Minibinder design against a Pyridoxamine 5'-phosphate oxidase family protein from Bacteria

The target was a bacterial Pyridoxamine 5'-phosphate oxidase family protein, with this sequence: MNPDEPLFDKEDDTNLGRDSEPAIGERIYELLSQQPYGVLCVQGGGQPYGALVAFAFSEDLRHLSFVTPVTTRKYRLLNDCDQVAFVVDSRSTAADGVMEVEAVTATGRSLLIDDEGEFEHWAELLVRRHPYLKSFVKASTCALFRVDIVRFLHVMRFQEVRQWIPNGPS
The starting minibinder was: QSAREIYERWQRAIAELLAIGLRIIAEAADDDDDLDYLLDGELYLDKNGDPVGYKVTVWVNGKTLEAES

Co-folded model of the target and the binder:
Amino acid sequence: MNPDEPLFDKEDDTNLGRDSEPAIGERIYELLSQQPYGVLCVQGGGQPYGALVAFAFSEDLRHLSFVTPVTTRKYRLLNDCDQVAFVVDSRSTAADGVMEVEAVTATGRSLLIDDEGEFEHWAELLVRRHPYLKSFVKASTCALFRVDIVRFLHVMRFQEVRQWIPNGPS
Amino acid sequence: QSAREIYERWQRAIAELLAIGLRIIAEAADDDDDLDYLLDGELYLDKNGDPVGYKVTVWVNGKTLEAES
């Protein structure tokens, strides 16, 4: 085992089983719909940090959003570097352990949202998925970030790894 | 095996973070039907990227509450 390699490293161009399974985009959509929280991955000075946040996402899978207090480490780190990953898995819905687990990693760039219309749009989506955020999205310490997703890495059955670009070339 | 062990450590850290956060929320809302809150977590990683601790931040009723492990 090479400790420098990713845990799942498989291309989907050679997967003939693709025709007998739901499209990758549909599986990604369902996973994001079913999971309320994800792990935001950021870095500072080359050191990785993980943060657990509630999120919402767009139907076209081009964007996701989360909120956090301006006093958090992730807020400071995102101000310095906008490159992020966001990991969502099916642990809470997987019945039979890790070999049944489905996961995605979205990679992209974060943006602090200051525009009123854009803020209201994402705050509404967040509150719809997470009604308990109703008061926080109005708080002065609320920072709302949008992640513009570049690609997904989809993993299932421990060994099946696929890439998918939400708005890639046809 | 190593991939399974790494995954399980991450899942355990996330579960512990959530459990602590939910307990703080429940205690803060004891006499109040207002359940508006934010639960925010941070994972502390070692130099290999493995979780070794966490910080939970809960915002409820205008107050910020924190817990660490």
Every structure and outcome on this page was computed by a structure prediction model, and none has been checked by experiment.

The first design tried L45F+W59F on the starting binder. L45, on the binder's first strand, packed against P48 and Y49 of a target strand. W59, on the second strand, lay against S135, F136 and A139 of the target. The L45F+W59F variant's predicted binding to the target fell far short of the running best, so the starting binder stayed in place. The model could not settle on a reliable placement for either phenylalanine. Both edits kept an aromatic or greasy side chain but changed its size and shape, which may have upset the packing; the pair doesn't show which edit mattered more.

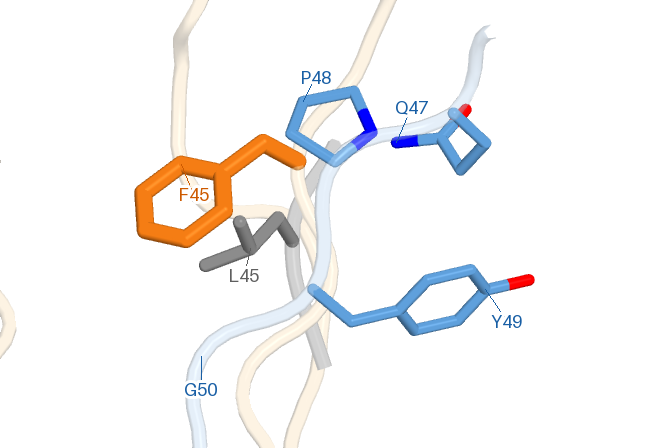
Close-up of L45F near target residues Q47, P48, Y49 and G50, with the old side chain in gray, the new one in orange and the target in blue. Dashes in these pictures mark polar contacts in a single prediction; the discussion ignores those that don't recur across predictions.

The next design carried R4K+L38Q. R4, on the binder's first helix, only grazed V98, M99 and F158 of the target. L38, on strand 1, sat among V67, P69, L133 and F136, a largely greasy patch. Bottom line on R4K+L38Q: poorer predicted binding, and the running best was unchanged. Neither new residue was placed with any certainty. A polar glutamine suits greasy neighbors less well than leucine, which is a likely reason, although R4K was present too.

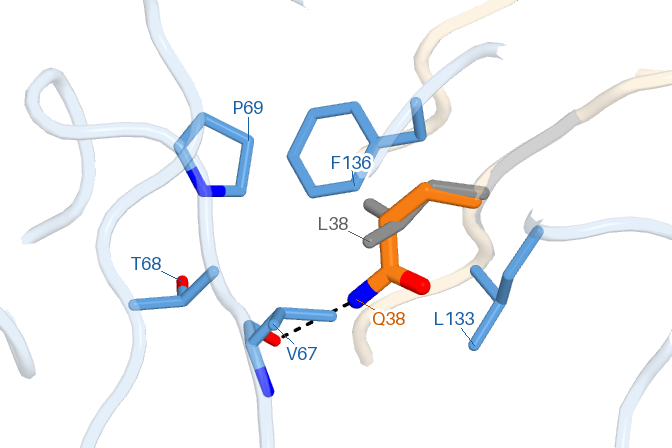
Close-up of L38Q with target residues V67, T68, P69, L133 and F136.

L17I came next, a single edit on the binder's first helix. L17 rested against L52, on a target strand. Model output for L17I: improved predicted binding to the target. I17 became part of the running best. It still packed against L52, and D36 of the binder picked up a contact with the target's Y132. Leucine and isoleucine are equally greasy and differ only in shape, so a slightly better fit is possible, but the contacts don't really explain the gain.

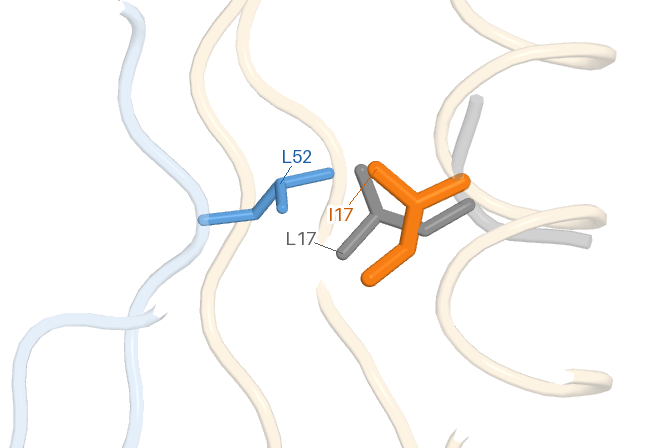
Close-up of L17I beside target residue L52.

L43H changed the middle of the binder's first strand. L43 packed on the target's G50 and also paired with it, backbone to backbone. The L43H variant's predicted binding was far worse than that of the running best, and L43 was kept. The model lost confidence in how H43 would sit, so no new contacts could be read. Histidine is bulkier in shape and more polar than leucine, and probably suited this spot poorly.

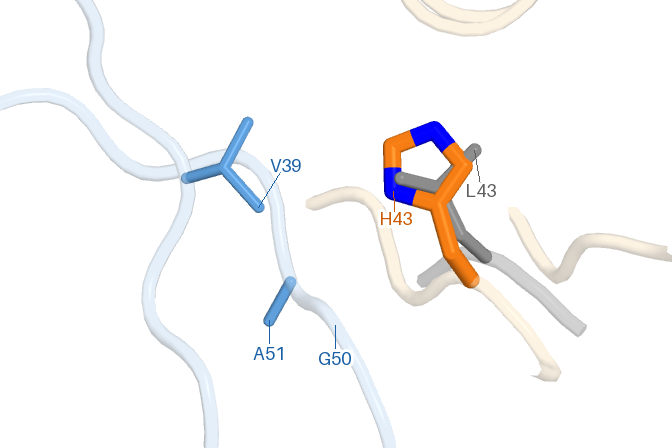
Close-up of L43H with target residues V39, G50 and A51.

D36S altered the loop just before strand 1. D36 packed on Y132, K134 and S135 of a target helix, and its side chain hydrogen-bonded to S135, including that residue's backbone. Bottom line on D36S: poorer predicted binding, so D36 stayed. S36 kept hydrogen bonds to S135, added one to the backbone of Y132 and still packed on K134. Elsewhere, the binder's Y7 lost contact with V98 and F158, and its W10 lost contact with V39. Serine has no charge to offer the positively charged K134, which may account for part of the drop.

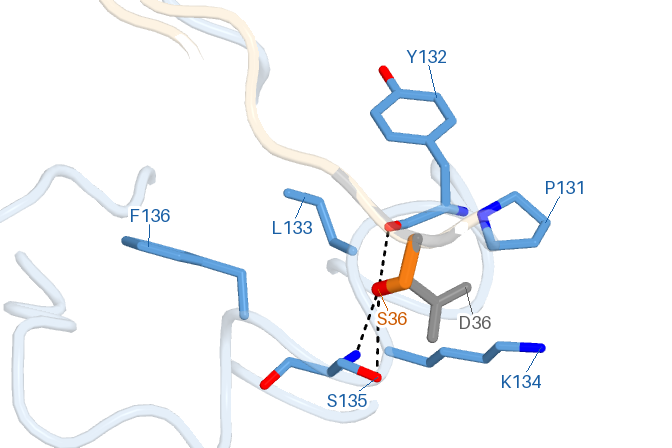
Close-up of D36S with target residues P131, Y132, L133, K134, S135 and F136.

D40E+L43H paired a new edit with one already tried. D40, on strand 1, hydrogen-bonded to T68 and formed a salt bridge with K74 of the target; L43 made its usual contacts with G50. Model output for D40E+L43H: severely impaired predicted binding to the target, and neither edit was carried forward. Both new residues lacked a dependable position. L43H had produced a similarly large loss by itself, so this result says little about D40E.

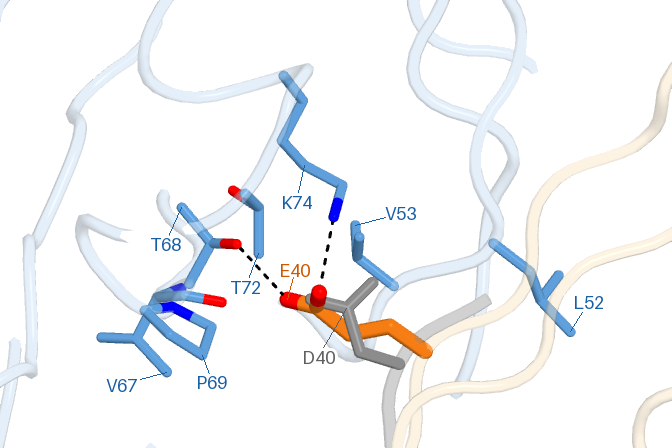
Close-up of D40E with target residues L52, V53, V67, T68, P69, T72 and K74.

D33E+D40E put the strand edit beside a loop edit instead. D33 had no steady contact with the target, while D40 held its hydrogen bond to T68 and salt bridge with K74. The D33E+D40E variant was predicted to outperform the running best, and both edits were carried forward. E40 kept both of the interactions made by D40. Nearby, the binder's E42 exchanged its salt bridge with K74 for one with R73, giving up a hydrogen bond to R73's backbone. Glutamate is longer than aspartate but has the same charge, which fits the preserved contacts at position 40. The edits were never separated, so the gain belongs to the pair.

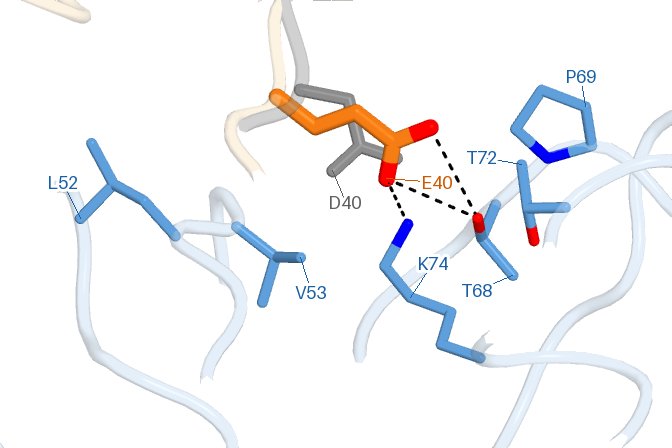
Close-up of D40E with target residues L52, V53, T68, P69, T72 and K74.

Y7R+L43H combined a helix edit with the strand edit seen before. Y7 hydrogen-bonded to D89 and packed on D89, V101 and F158 of the target, and L43 again lined up with G50. Bottom line on Y7R+L43H: much poorer predicted binding, with the running best retained. Neither replacement could be positioned reliably. Since histidine at position 43 had already gone with large losses, the effect of Y7R remained hidden.

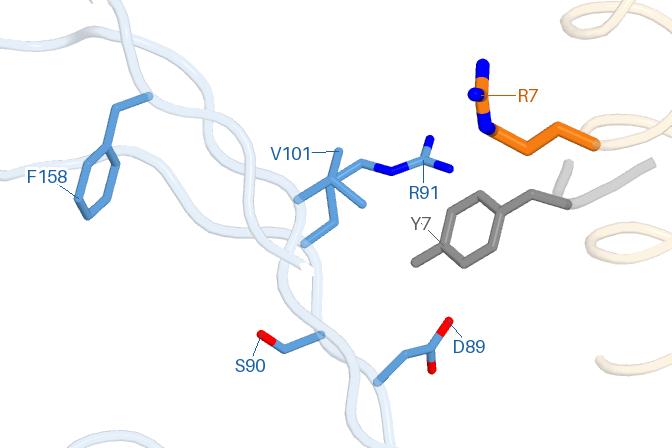
Close-up of Y7R with target residues D89, S90, R91, V101 and F158.

Y7R+N48D tested the helix edit in other company. Y7 still had its contacts with D89, V101 and F158, whereas N48, in a loop, had no lasting contact with the target. Model output for Y7R+N48D: impaired predicted binding to the target, so neither edit was kept. R7 and D48 both lacked steady contacts. The binder's L38 also lost V67, and its E42 lost the salt bridge with R73. The missing tyrosine contacts may have contributed, but N48D can't be ruled out as a cause.

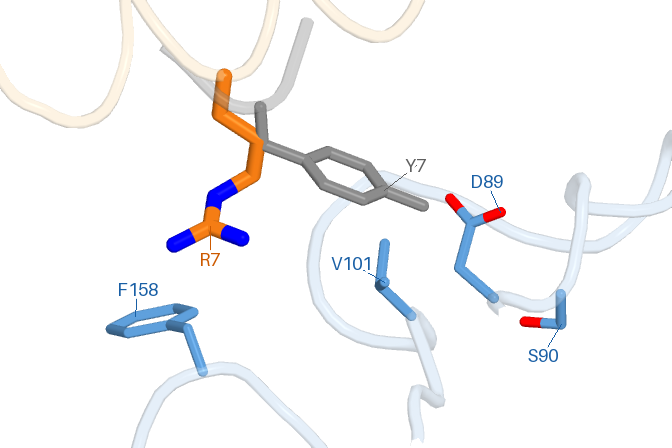
Close-up of Y7R with target residues D89, S90, V101 and F158.

L35D changed a loop residue that made only slight contact with the target's Y132. The L35D variant was predicted to underperform the running best, and L35 was restored. D35 had no steady contact at all. Losing one glancing touch is a thin explanation for the drop, so its cause remains unclear.

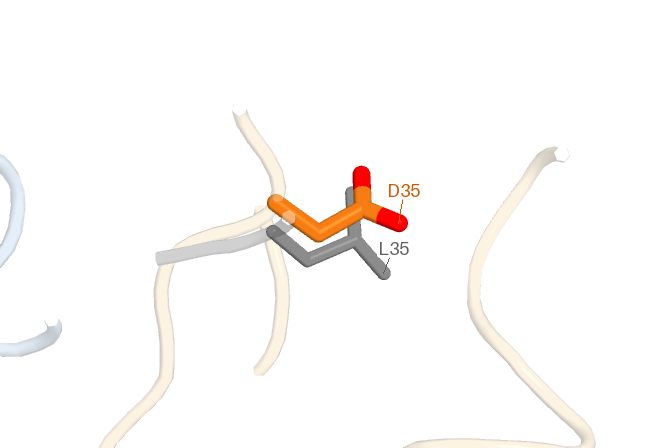
Close-up of L35D, where no target residue is close enough to be drawn.

R4E+L38V returned to two positions edited earlier. R4 packed on the target's M99, and L38 filled the patch formed by V67, P69, L133 and F136. Bottom line on R4E+L38V: much poorer predicted binding, and both old residues stayed. The model gave no trustworthy placement for E4 or V38. Valine is greasy but smaller than leucine, so it may have filled the patch less completely; the charge reversal at position 4 could also have played a part.

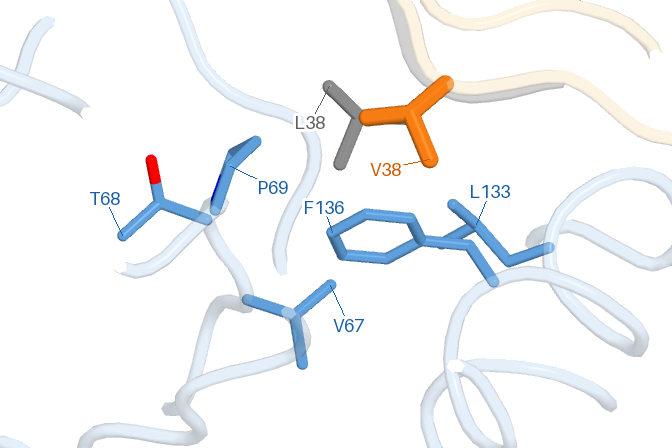
Close-up of L38V, with the variant laid onto the earlier design's pose, and target residues V67, T68, P69, L133 and F136.

S2T was a small change near the start of the binder, where S2 had no steady contact with the target. Model output for S2T: essentially unaltered predicted binding to the target, and S2 was kept. T2 made no steady contact either. Swapping one small polar residue for another away from the interface would be expected to matter little.

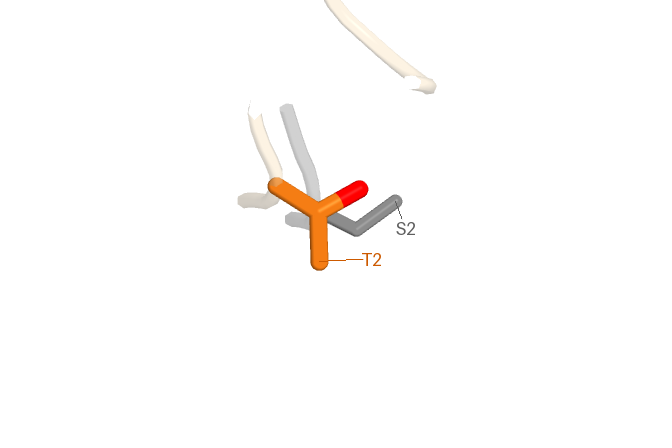
Close-up of S2T, where no target residue is close enough to be drawn.

L43H was then tried alone on the newer running best, which carried I17, E33 and E40. L43 still packed on G50 and paired with its backbone. The L43H variant was predicted to fall far below the running best, which kept L43. H43 again had no settled position. The result matched the one in the earlier background, consistent with a polar ring being a poor substitute for leucine here.

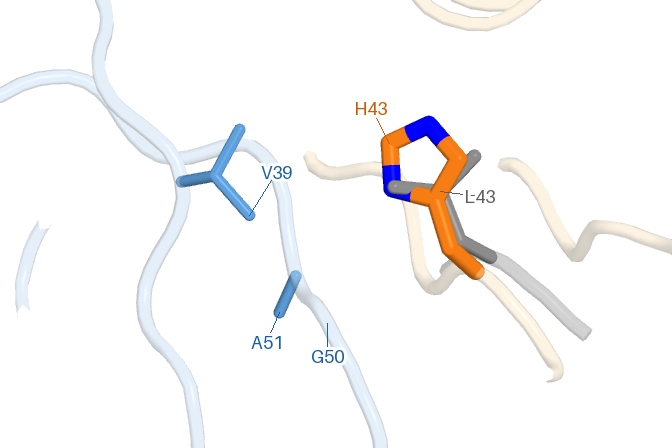
Close-up of L43H with target residues V39, G50 and A51.

D36G+E40Q removed two negative charges. D36 packed on Y132 and S135 and hydrogen-bonded to S135, while E40 hydrogen-bonded to T68 and formed a salt bridge with K74. Bottom line on D36G+E40Q: predicted binding roughly unaffected, and the running best stayed as it was. G36 made only faint contact with Y132 and S135. Q40 packed on V53 and T68, with hydrogen bonds to T68, K74 and the backbone of V67. Those contacts may have offset the losses at position 36, though the two effects can't be separated.

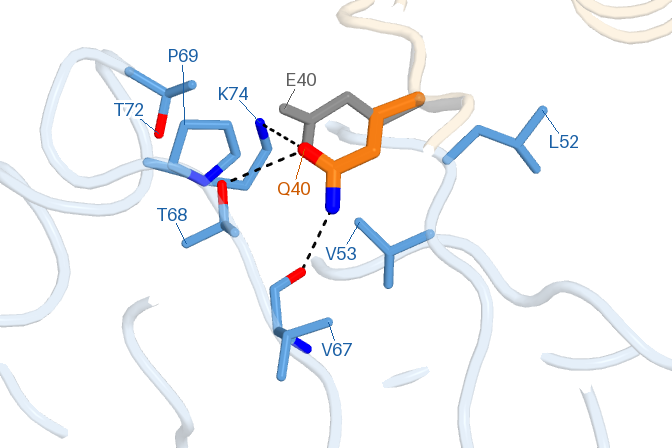
Close-up of E40Q with target residues L52, V53, V67, T68, P69, T72 and K74.

L38K placed a charged side chain where L38 had packed on V67, P69, L133 and F136. Model output for L38K: severely impaired predicted binding to the target, so L38 remained. K38 could not be placed with confidence. Lysine's positive charge probably suited these greasy neighbors badly.

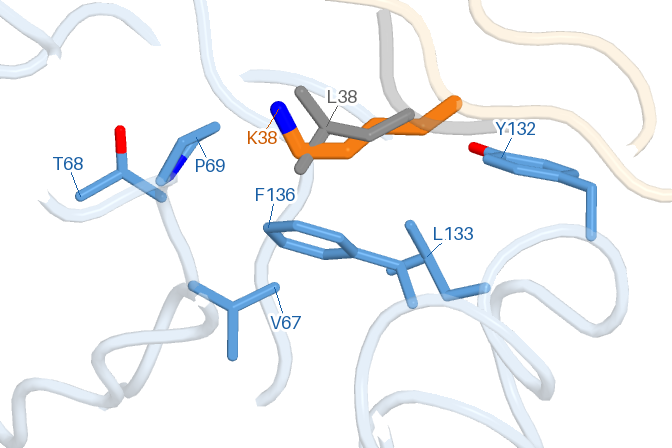
Close-up of L38K with target residues V67, T68, P69, Y132, L133 and F136.

Y7R+L22E joined two edits on the binder's first helix. Y7 held D89 through a hydrogen bond and packed on D89, V101 and F158; L22 had no steady contact with the target. The Y7R+L22E variant was predicted to outperform the running best, and both edits were carried forward. R7 packed on V101 but lost the hydrogen bond to D89, and E22 made no steady contact. The binder's W59 moved from S135 and F136 to P69 and T72, while L38 lost V67. These changes don't clearly explain the gain, and the two edits weren't tested apart.

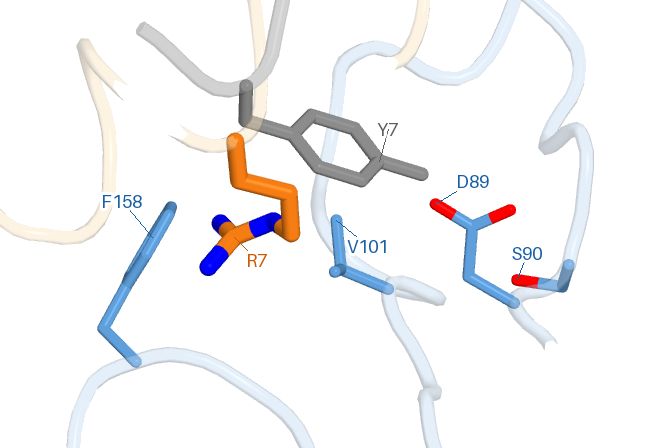
Close-up of Y7R with target residues D89, S90, V101 and F158.

R4Y+L43S was built on that updated binder. R4 barely reached V98, while L43 packed on V39 and G50 and paired with G50's backbone. Bottom line on R4Y+L43S: much poorer predicted binding, and neither edit was kept. Y4 found no steady contact, and S43 only brushed G50, losing the backbone pairing. R7 shifted from V101 to A103, and W10 gained contact with G50. Serine is smaller and more polar than leucine, so lost packing at position 43 is a likely contributor, with R4Y a possible second one.

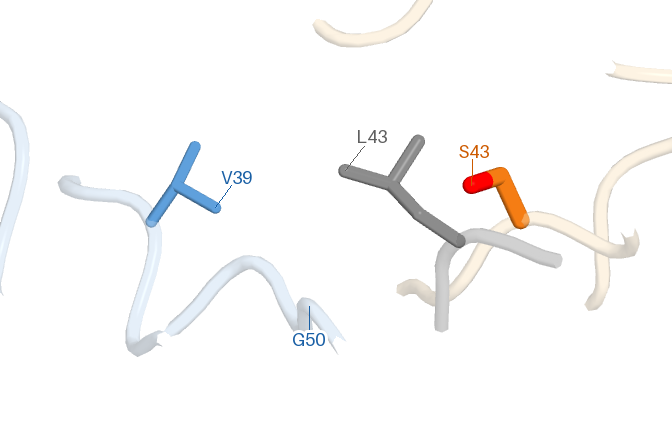
Close-up of L43S with target residues V39 and G50.

The overall best was therefore the binder carrying Y7R, L17I, L22E, D33E and D40E, predicted to bind far better than the start, with a confidently modelled interface: QSAREIRERWQRAIAEILAIGERIIAEAADDDEDLDYLLEGELYLDKNGDPVGYKVTVWVNGKTLEAES

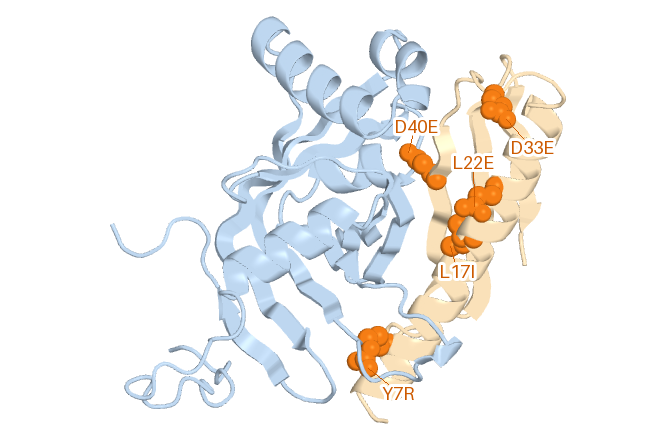
The whole final complex, with the target in pale blue, the binder in pale orange and the side chains that differ from the start shown as orange spheres.

Taken together, the predictions favor a binder that sets a greasy strand and helix against this target. Position 43 gave the clearest lesson: leucine suited V39 and G50, histidine alone brought large losses in two backgrounds, and serine also did badly, though alongside R4Y. Position 38 favored a full-sized greasy side chain against P69, L133 and F136. Lysine alone was much worse there, and the glutamine and valine designs also lost ground, each with a change at R4. On the helix, position 17 favored isoleucine over leucine against L52.

Acidic residues suited the positively charged parts of the site. D36 faced K134 and S135, and serine there was predicted to be worse. E40 reached T68 and K74, but D36G+E40Q came out about even, so a negative charge at these positions looks helpful rather than strictly required. L45 and W59 are best left alone until they are tested separately, and L35 was preferred over aspartate for reasons the contacts don't show. Arginine at position 7 depended on its company, failing with N48D and succeeding with L22E, so it shouldn't be treated as a gain by itself. W10, Q11, I14 and L18 also contribute contacts in the final model, but no edit tested them. The main things to avoid are polar or charged side chains at positions 38 and 43.